Substitutions in an antibody Fv against a DivIVA domain-containing protein

The target is a DivIVA domain-containing protein from Nocardioides.

Target sequence: MALSPHDIESQRFTPVRLRHGYEMSAVDELLDQASAAHTALIQENDDLEARRVDPREVPGGPATMRVMRPEAVREARFEQVRWREGYDIGEVDDFLAAVEASLRELHQRNDALHRG

Starting Fv, numbered sequentially along each chain: VH: DVQLQESGPSLVKPSQTLSLTCSVTGDSISRYHWSWIRKFPGNRLEYMGYVSKKGKTYYNPSLKSRISITRDTSKNQYYLDLNSVTTEDTATYYCANGNVAYWGQGTLVTVSA VL: DIVLTQSPATLSVTPGNSVSLSCRASQSVDLSFHWYQQKSHESPRLLIKFVSMRASGIPSRFSGSGSGTDFTLSINSVETEDFGMYFCQQYSNNLYTFGGGTKLEIK

Computed backbone of the complex, before any changes:
Amino acid sequence: MALSPHDIESQRFTPVRLRHGYEMSAVDELLDQASAAHTALIQENDDLEARRVDPREVPGGPATMRVMRPEAVREARFEQVRWREGYDIGEVDDFLAAVEASLRELHQRNDALHRG
Amino acid sequence: DVQLQESGPSLVKPSQTLSLTCSVTGDSISRYHWSWIRKFPGNRLEYMGYVSKKGKTYYNPSLKSRISITRDTSKNQYYLDLNSVTTEDTATYYCANGNVAYWGQGTLVTVSA
Amino acid sequence: DIVLTQSPATLSVTPGNSVSLSCRASQSVDLSFHWYQQKSHESPRLLIKFVSMRASGIPSRFSGSGSGTDFTLSINSVETEDFGMYFCQQYSNNLYTFGGGTKLEIK
């Protein structure tokens, strides 16, 4: 089961400044890429499952080869900040684990649909 | 942390516009999506729509011609206008954040002649 | 639109017993599926997000499960503070929809 792009775009994290938090813009940029990857993979997987497109004729090749991979989420590192607002580290880590799992499922499905 | 508070009239006459304000504290409204939901007598919940962090709006199709959601980032407030109300619009109105995790206290609006 | 049908409409239980609340979707839904609790004279609060993840501060006696069209909220050893309304919710096609609710009441 996968998250929607909306789930990723609407996720809120508690701002913190009296303890270390993740630098906000770096987290936001990663989540923007994850949302775009979800959009592309979901659309292409739906089109392939409905046979609206031939796997061999997908423009630009399979979406799994063109978008953010789950390893990029797992391996992401963010600057930690204090004395200015950052995102709560635990909340970000927990959500990114869900994003990684979701992205992995979508990539695996895309790979399977392209193998036939 | 984040708190949402609805304000506005509790009684509106039929055919008028229902106008509500949501005041947000503990976060900036320009960073996230913000929602309106209502609960009818008999416990039915209806999602009304949201304004995105970039200011774009999305509305429940059942309300499309009557609803407007706007915001004022300088006041950290967002608003609901529902036009041409009838007694069927009597409900408790809630503001909420975009993923509907945090809700305001709710305000009962009665539409009555 | 996706319709969420909750059953039963009312569930009577003696505190200490366990219950399961059902929510069925008219079409398959994905992880964008959540459970809310609303006690009398309170606003709804998020209990379970993304099918099975407890929201912050929610006791471990609450759990969620399911996939596709069938989803369940389980409450192990119901406490007196748990009585109230429970709603399921999903998001798809730019629209949140809610179930009609299950009232959990003392037997």

Every structure and binding effect described here is computed, not measured.

The first mutant, VH H33S/S52N with VL Y91W, is a better predicted binder than the start. In CDR-L3, tryptophan gives up the tyrosine's hydrogen bond to target H6 but still packs against it, perhaps helped by its broader ring. VH S33 loses the histidine's contact with target S10, and VH position 52 has no stable contact before or after. No single substitution can take the credit, and all three pass into the current lead.

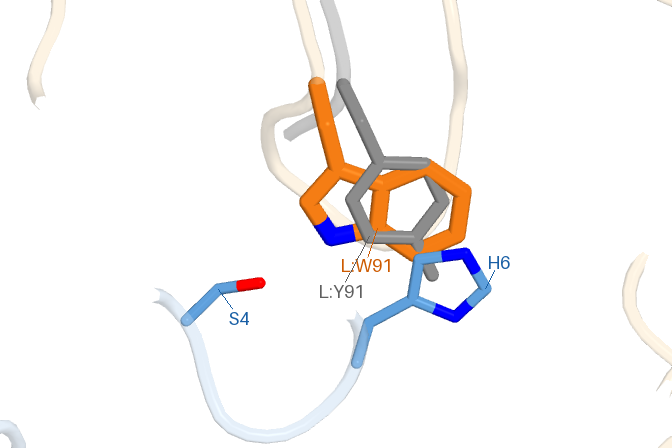
VL Y91W beside target S4 and H6, with the old side chain gray, the new one orange and target residues blue. Throughout, dashed lines are the polar contacts of just the one model drawn; some don't hold up in repeat predictions, and the text doesn't count them.

VH D27N/Y32R/Y102F is far less likely to bind than the current lead, by the model. All three original residues touch target R12, with VH D27 forming a salt bridge, and the mutant cannot be placed reliably. Removing a negative charge and adding a positive one beside an arginine is a plausible cause.

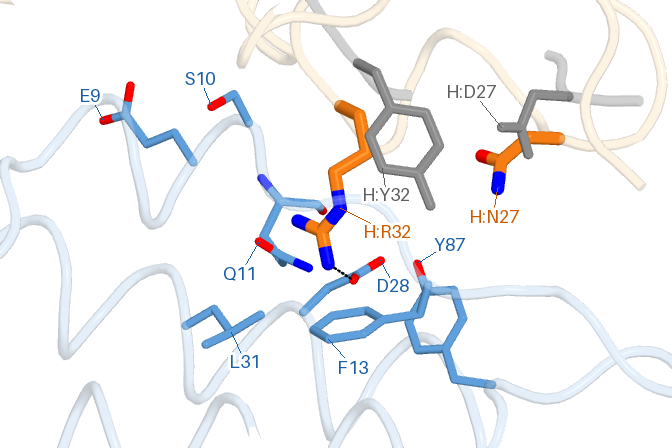
VH Y32R/D27N with target E9, S10, Q11, F13, D28, L31 and Y87.

Combining VH Y50V/Y102W with VL S32A gives a much poorer predicted binder. VH V50 and W102 still meet target H6 and R12 respectively, but alanine lacks the hydroxyl that bonded VL S32 to target D7. VH V2 and D27 also lose hold of target R12, salt bridge included. The gains, which include hydrogen bonds from VH S33 to target H6 and E9, apparently do not compensate.

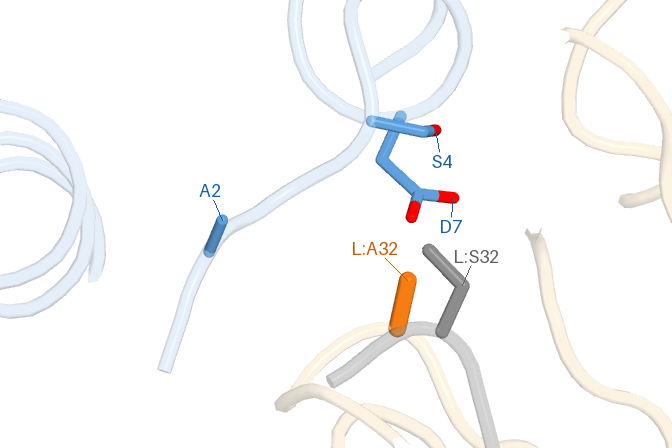
VL S32A beside target A2, S4 and D7.

With VH N99H and VL L31I/S32N, binding is far less likely, by the model. In the current lead, VL L31 lies against target M1, A2 and L3, VL S32 bonds to target D7, and VH N99 only grazes the surface. The mutant has no dependable pose, so crowding of the target's N-terminus by the reshaped CDR-L1 is only a guess.

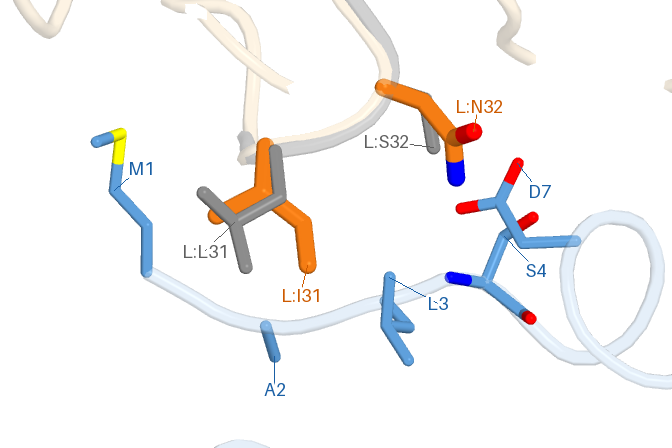
VL L31I/S32N laid onto the current lead's pose, with target M1, A2, L3, S4 and D7.

VH R31P/G98R with VL Y96W is a far poorer predicted binder. Beforehand, VH R31 pairs with target D28 and hydrogen-bonds to target Y87, while the VH G98 backbone and VL Y96 both bond to target H6. The new arrangement is uncertain, but proline cannot form that salt bridge, and two bulkier residues may not fit around the histidine.

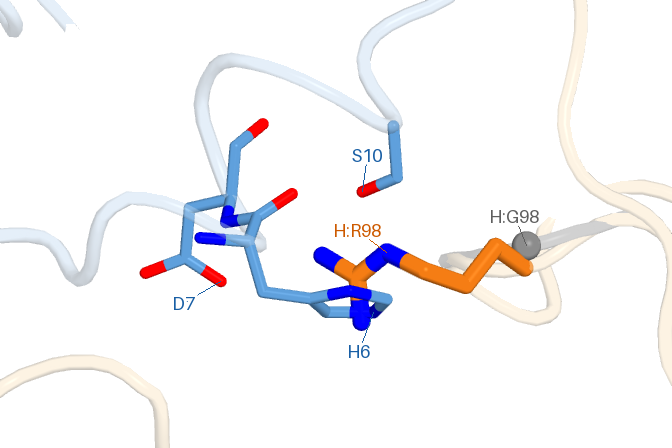
VH G98R laid onto the current lead's pose, with target H6, D7 and S10.

VH G26S/Y50R with VL Y96R leaves the Fv much less likely to bind, by the model. The two tyrosines pack against target H6, whereas VH G26 hardly reaches the target. No convincing complex emerges, possibly because two flexible, positively charged arginines cannot replace an aromatic setting for the histidine.

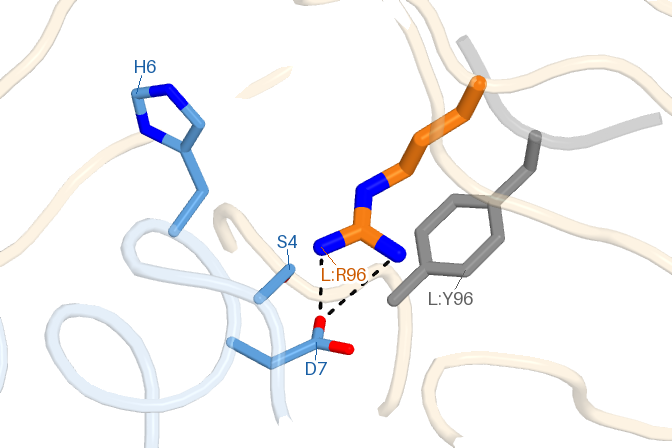
VL Y96R beside target S4, H6 and D7.

The mutant carrying VH Y32N and VL S32R/Y96T is a much poorer predicted binder. It removes the VH ring lying against target Q11 and R12, the VL serine bonded to target D7, and the VL ring holding target H6. Without a trustworthy pose, the damage cannot be assigned to any one site.

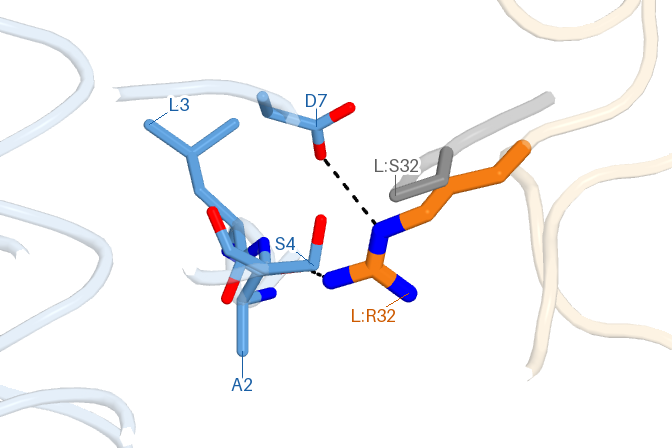
VL S32R beside target A2, L3, S4 and D7.

VH Y32F alone makes binding far less likely, by the model. Phenylalanine lacks only the tyrosine's hydroxyl, and it keeps the contact with target R12 while losing target Q11. Across the interface, VL D30, L31 and S67 each lose a contact with the target's first two residues. A polar group on this CDR-H1 ring may therefore help seat the whole Fv.

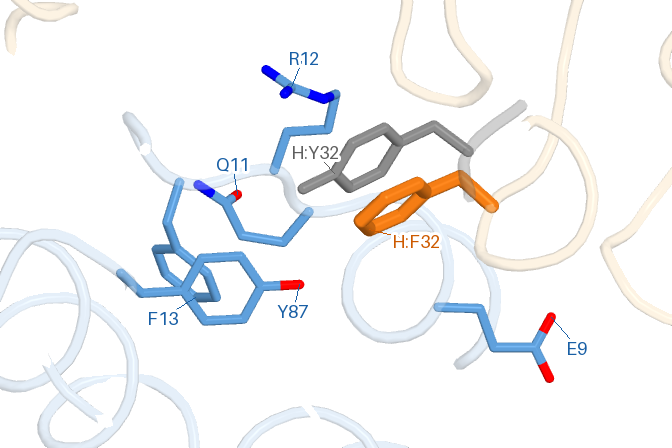
VH Y32F with target E9, Q11, R12, F13 and Y87.

VH V100L with VL S52N/S92N is a poorer predicted binder, though the drop is smaller. None of these positions touches the target steadily before or after, and only the contact between VL S67 and target M1 disappears. The contacts do little to explain this result.

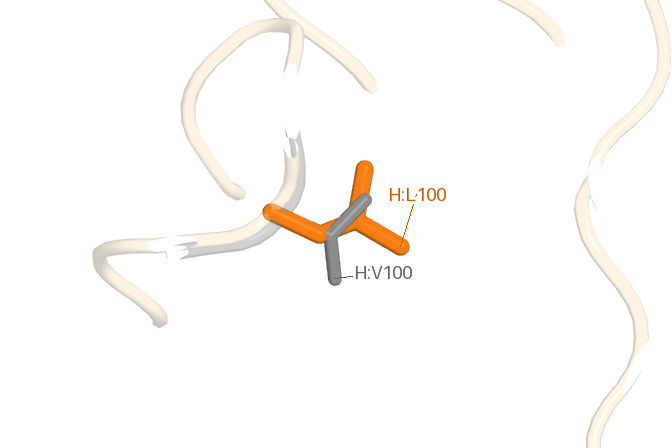
VH V100L, with no target residue close enough to draw.

VL F50V yields a far poorer predicted binder. The CDR-L2 phenylalanine spans target L3, D7 and F95, while valine reaches only L3, suggesting that this partly hydrophobic patch needs a large, flat side chain. Other contacts shift too, with VL Y96 trading its hydrogen bond to target H6 for one to D7.

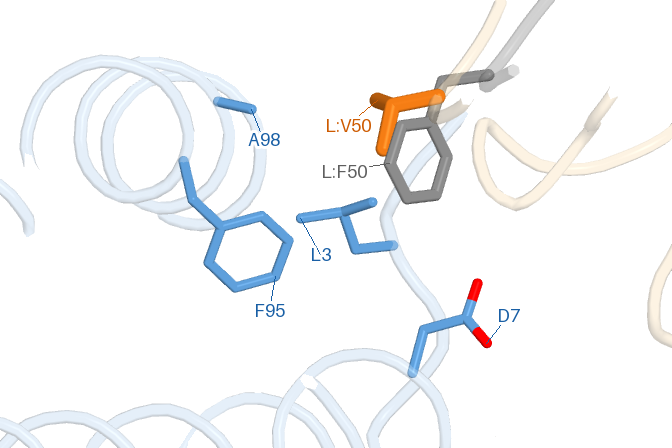
VL F50V with target L3, D7, F95 and A98.

After VL W91I, the Fv is much less likely to bind, by the model. Isoleucine still touches target H6, and VL S32 and H34 even gain hydrogen bonds to target S4 and D7 respectively. The kind of contact probably matters here: tryptophan and the original tyrosine offer the histidine an aromatic face, which isoleucine lacks.

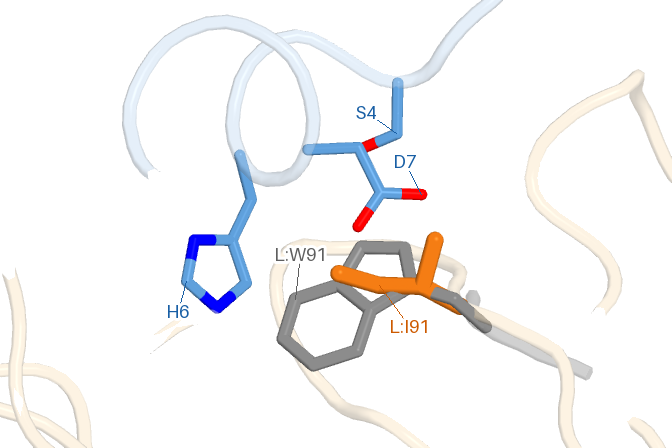
VL W91I beside target S4, H6 and D7.

VH Y50H is more likely to bind, by the model, and becomes the current lead. This CDR-H2 position packs against target H6 both before and after, so the contacts do not explain the gain. A smaller polar ring may simply fit better. Valine and arginine appear here only alongside other substitutions, so they do not prove that a ring is required.

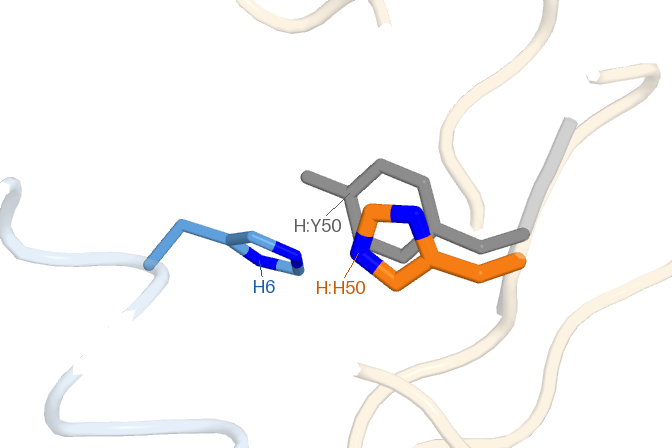
VH Y50H beside target H6.

VH G26Y/Y32H produces a better predicted binder, and both substitutions join the current lead. VH Y26, like the glycine, only brushes target R12 and P15. VH H32 stays against target R12 but drops the hydrogen bond that tyrosine makes to the target F13 backbone in the preceding lead. VH D27 gains contact with target P15, while VH G98 loses its bond to target H6. Histidine fits the idea of a polar ring at VH position 32, although either substitution could be responsible.

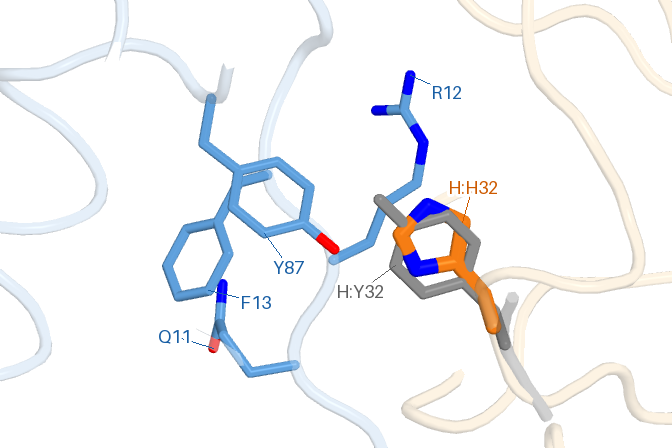
VH Y32H with target Q11, R12, F13 and Y87.

VL D30S is far less likely to bind than the current lead, by the model. Aspartate rests against target M1 and A2 and hydrogen-bonds to the A2 backbone, whereas serine seems too short to do more than skim them. Hydrogen bonds appear elsewhere, but VH loses a salt bridge from D1 to target R12 and contacts with target P15 and M24.

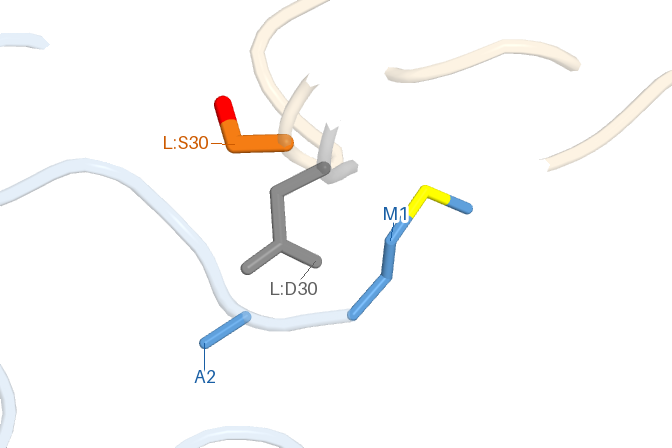
VL D30S beside target M1 and A2.

Pairing VH H32Y with VL D30T/S32N makes a much poorer predicted binder. The substitutions alter the partners of target R12, A2 and D7, and the resulting pose is unreliable. Since earlier leads tolerate VH Y32, suspicion falls mainly on the two CDR-L1 changes, each of which replaces a hydrogen-bonding residue.

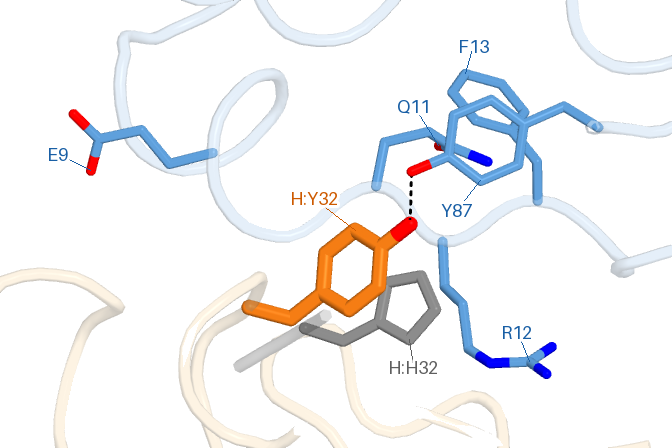
VH H32Y with target E9, Q11, R12, F13 and Y87.

For VL L31F/F50L, binding is much less likely, by the model. VL F31 still covers target M1, A2 and L3 but loses the backbone-to-backbone hydrogen bond with A2. VL L50, like valine earlier, keeps target L3 and loses D7 and F95. A new bond from VL S32 to target S4 does not appear to offset these losses.

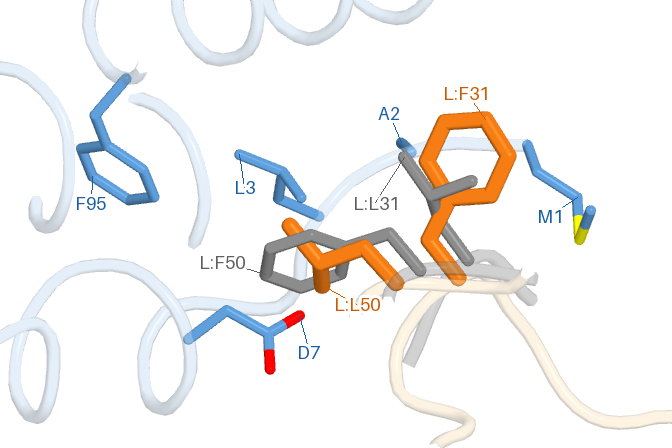
VL L31F/F50L with target M1, A2, L3, D7 and F95.

VH R31M with VL F50N is a far poorer predicted binder. In the current lead, VH R31 lies against target M24 and Y87 and forms a salt bridge with target E85. The mutant cannot be positioned with confidence, plausibly because methionine lacks that charge and asparagine is too small and polar to cover target L3 and F95.

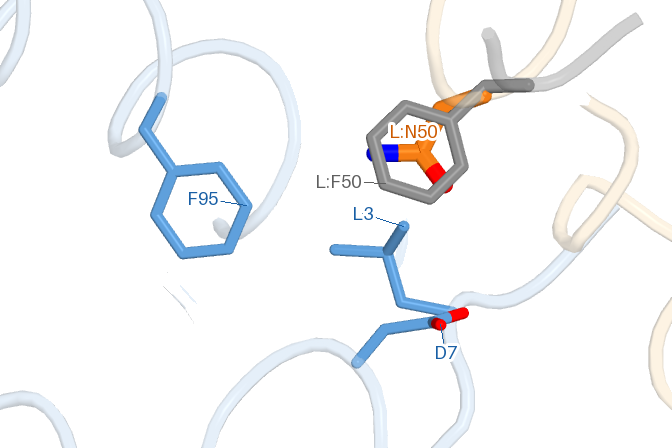
VL F50N with target L3, D7 and F95.

The best design overall carries VH G26Y/Y32H/H33S/Y50H/S52N and VL Y91W. It is a far better predicted binder than the start, and its interface is modelled with confidence.

Final sequence: VH: DVQLQESGPSLVKPSQTLSLTCSVTYDSISRHSWSWIRKFPGNRLEYMGHVNKKGKTYYNPSLKSRISITRDTSKNQYYLDLNSVTTEDTATYYCANGNVAYWGQGTLVTVSA VL: DIVLTQSPATLSVTPGNSVSLSCRASQSVDLSFHWYQQKSHESPRLLIKFVSMRASGIPSRFSGSGSGTDFTLSINSVETEDFGMYFCQQWSNNLYTFGGGTKLEIK

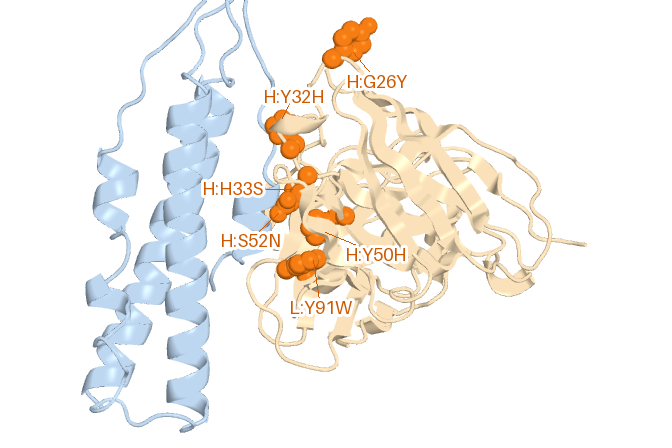
The whole final complex, with the target pale blue, the binder pale orange and side chains that differ from the start as orange spheres.

The predictions favor a binder that holds the target's N-terminal stretch from M1 to R12. At one end, they favor VL D30 and L31 bonded to the target A2 backbone, a small hydroxyl at VL S32 for target D7, and aromatic VL F50 across target L3 and F95. Target H6 is best served by rings: VL W91, VL Y96 and VH H50. Target R12 suits acidic VH D1 and D27, together with VH Y102 and a polar ring at VH position 32. Farther along, basic VH R31 and K53 pair with target E85 and D32.

The clearest things to avoid, each tested alone, are valine at VL position 50, isoleucine at VL position 91, serine at VL position 30 and phenylalanine at VH position 32. With less certainty, the combined mutants also argue against new arginines around target H6 or R12, and against replacing VL S32.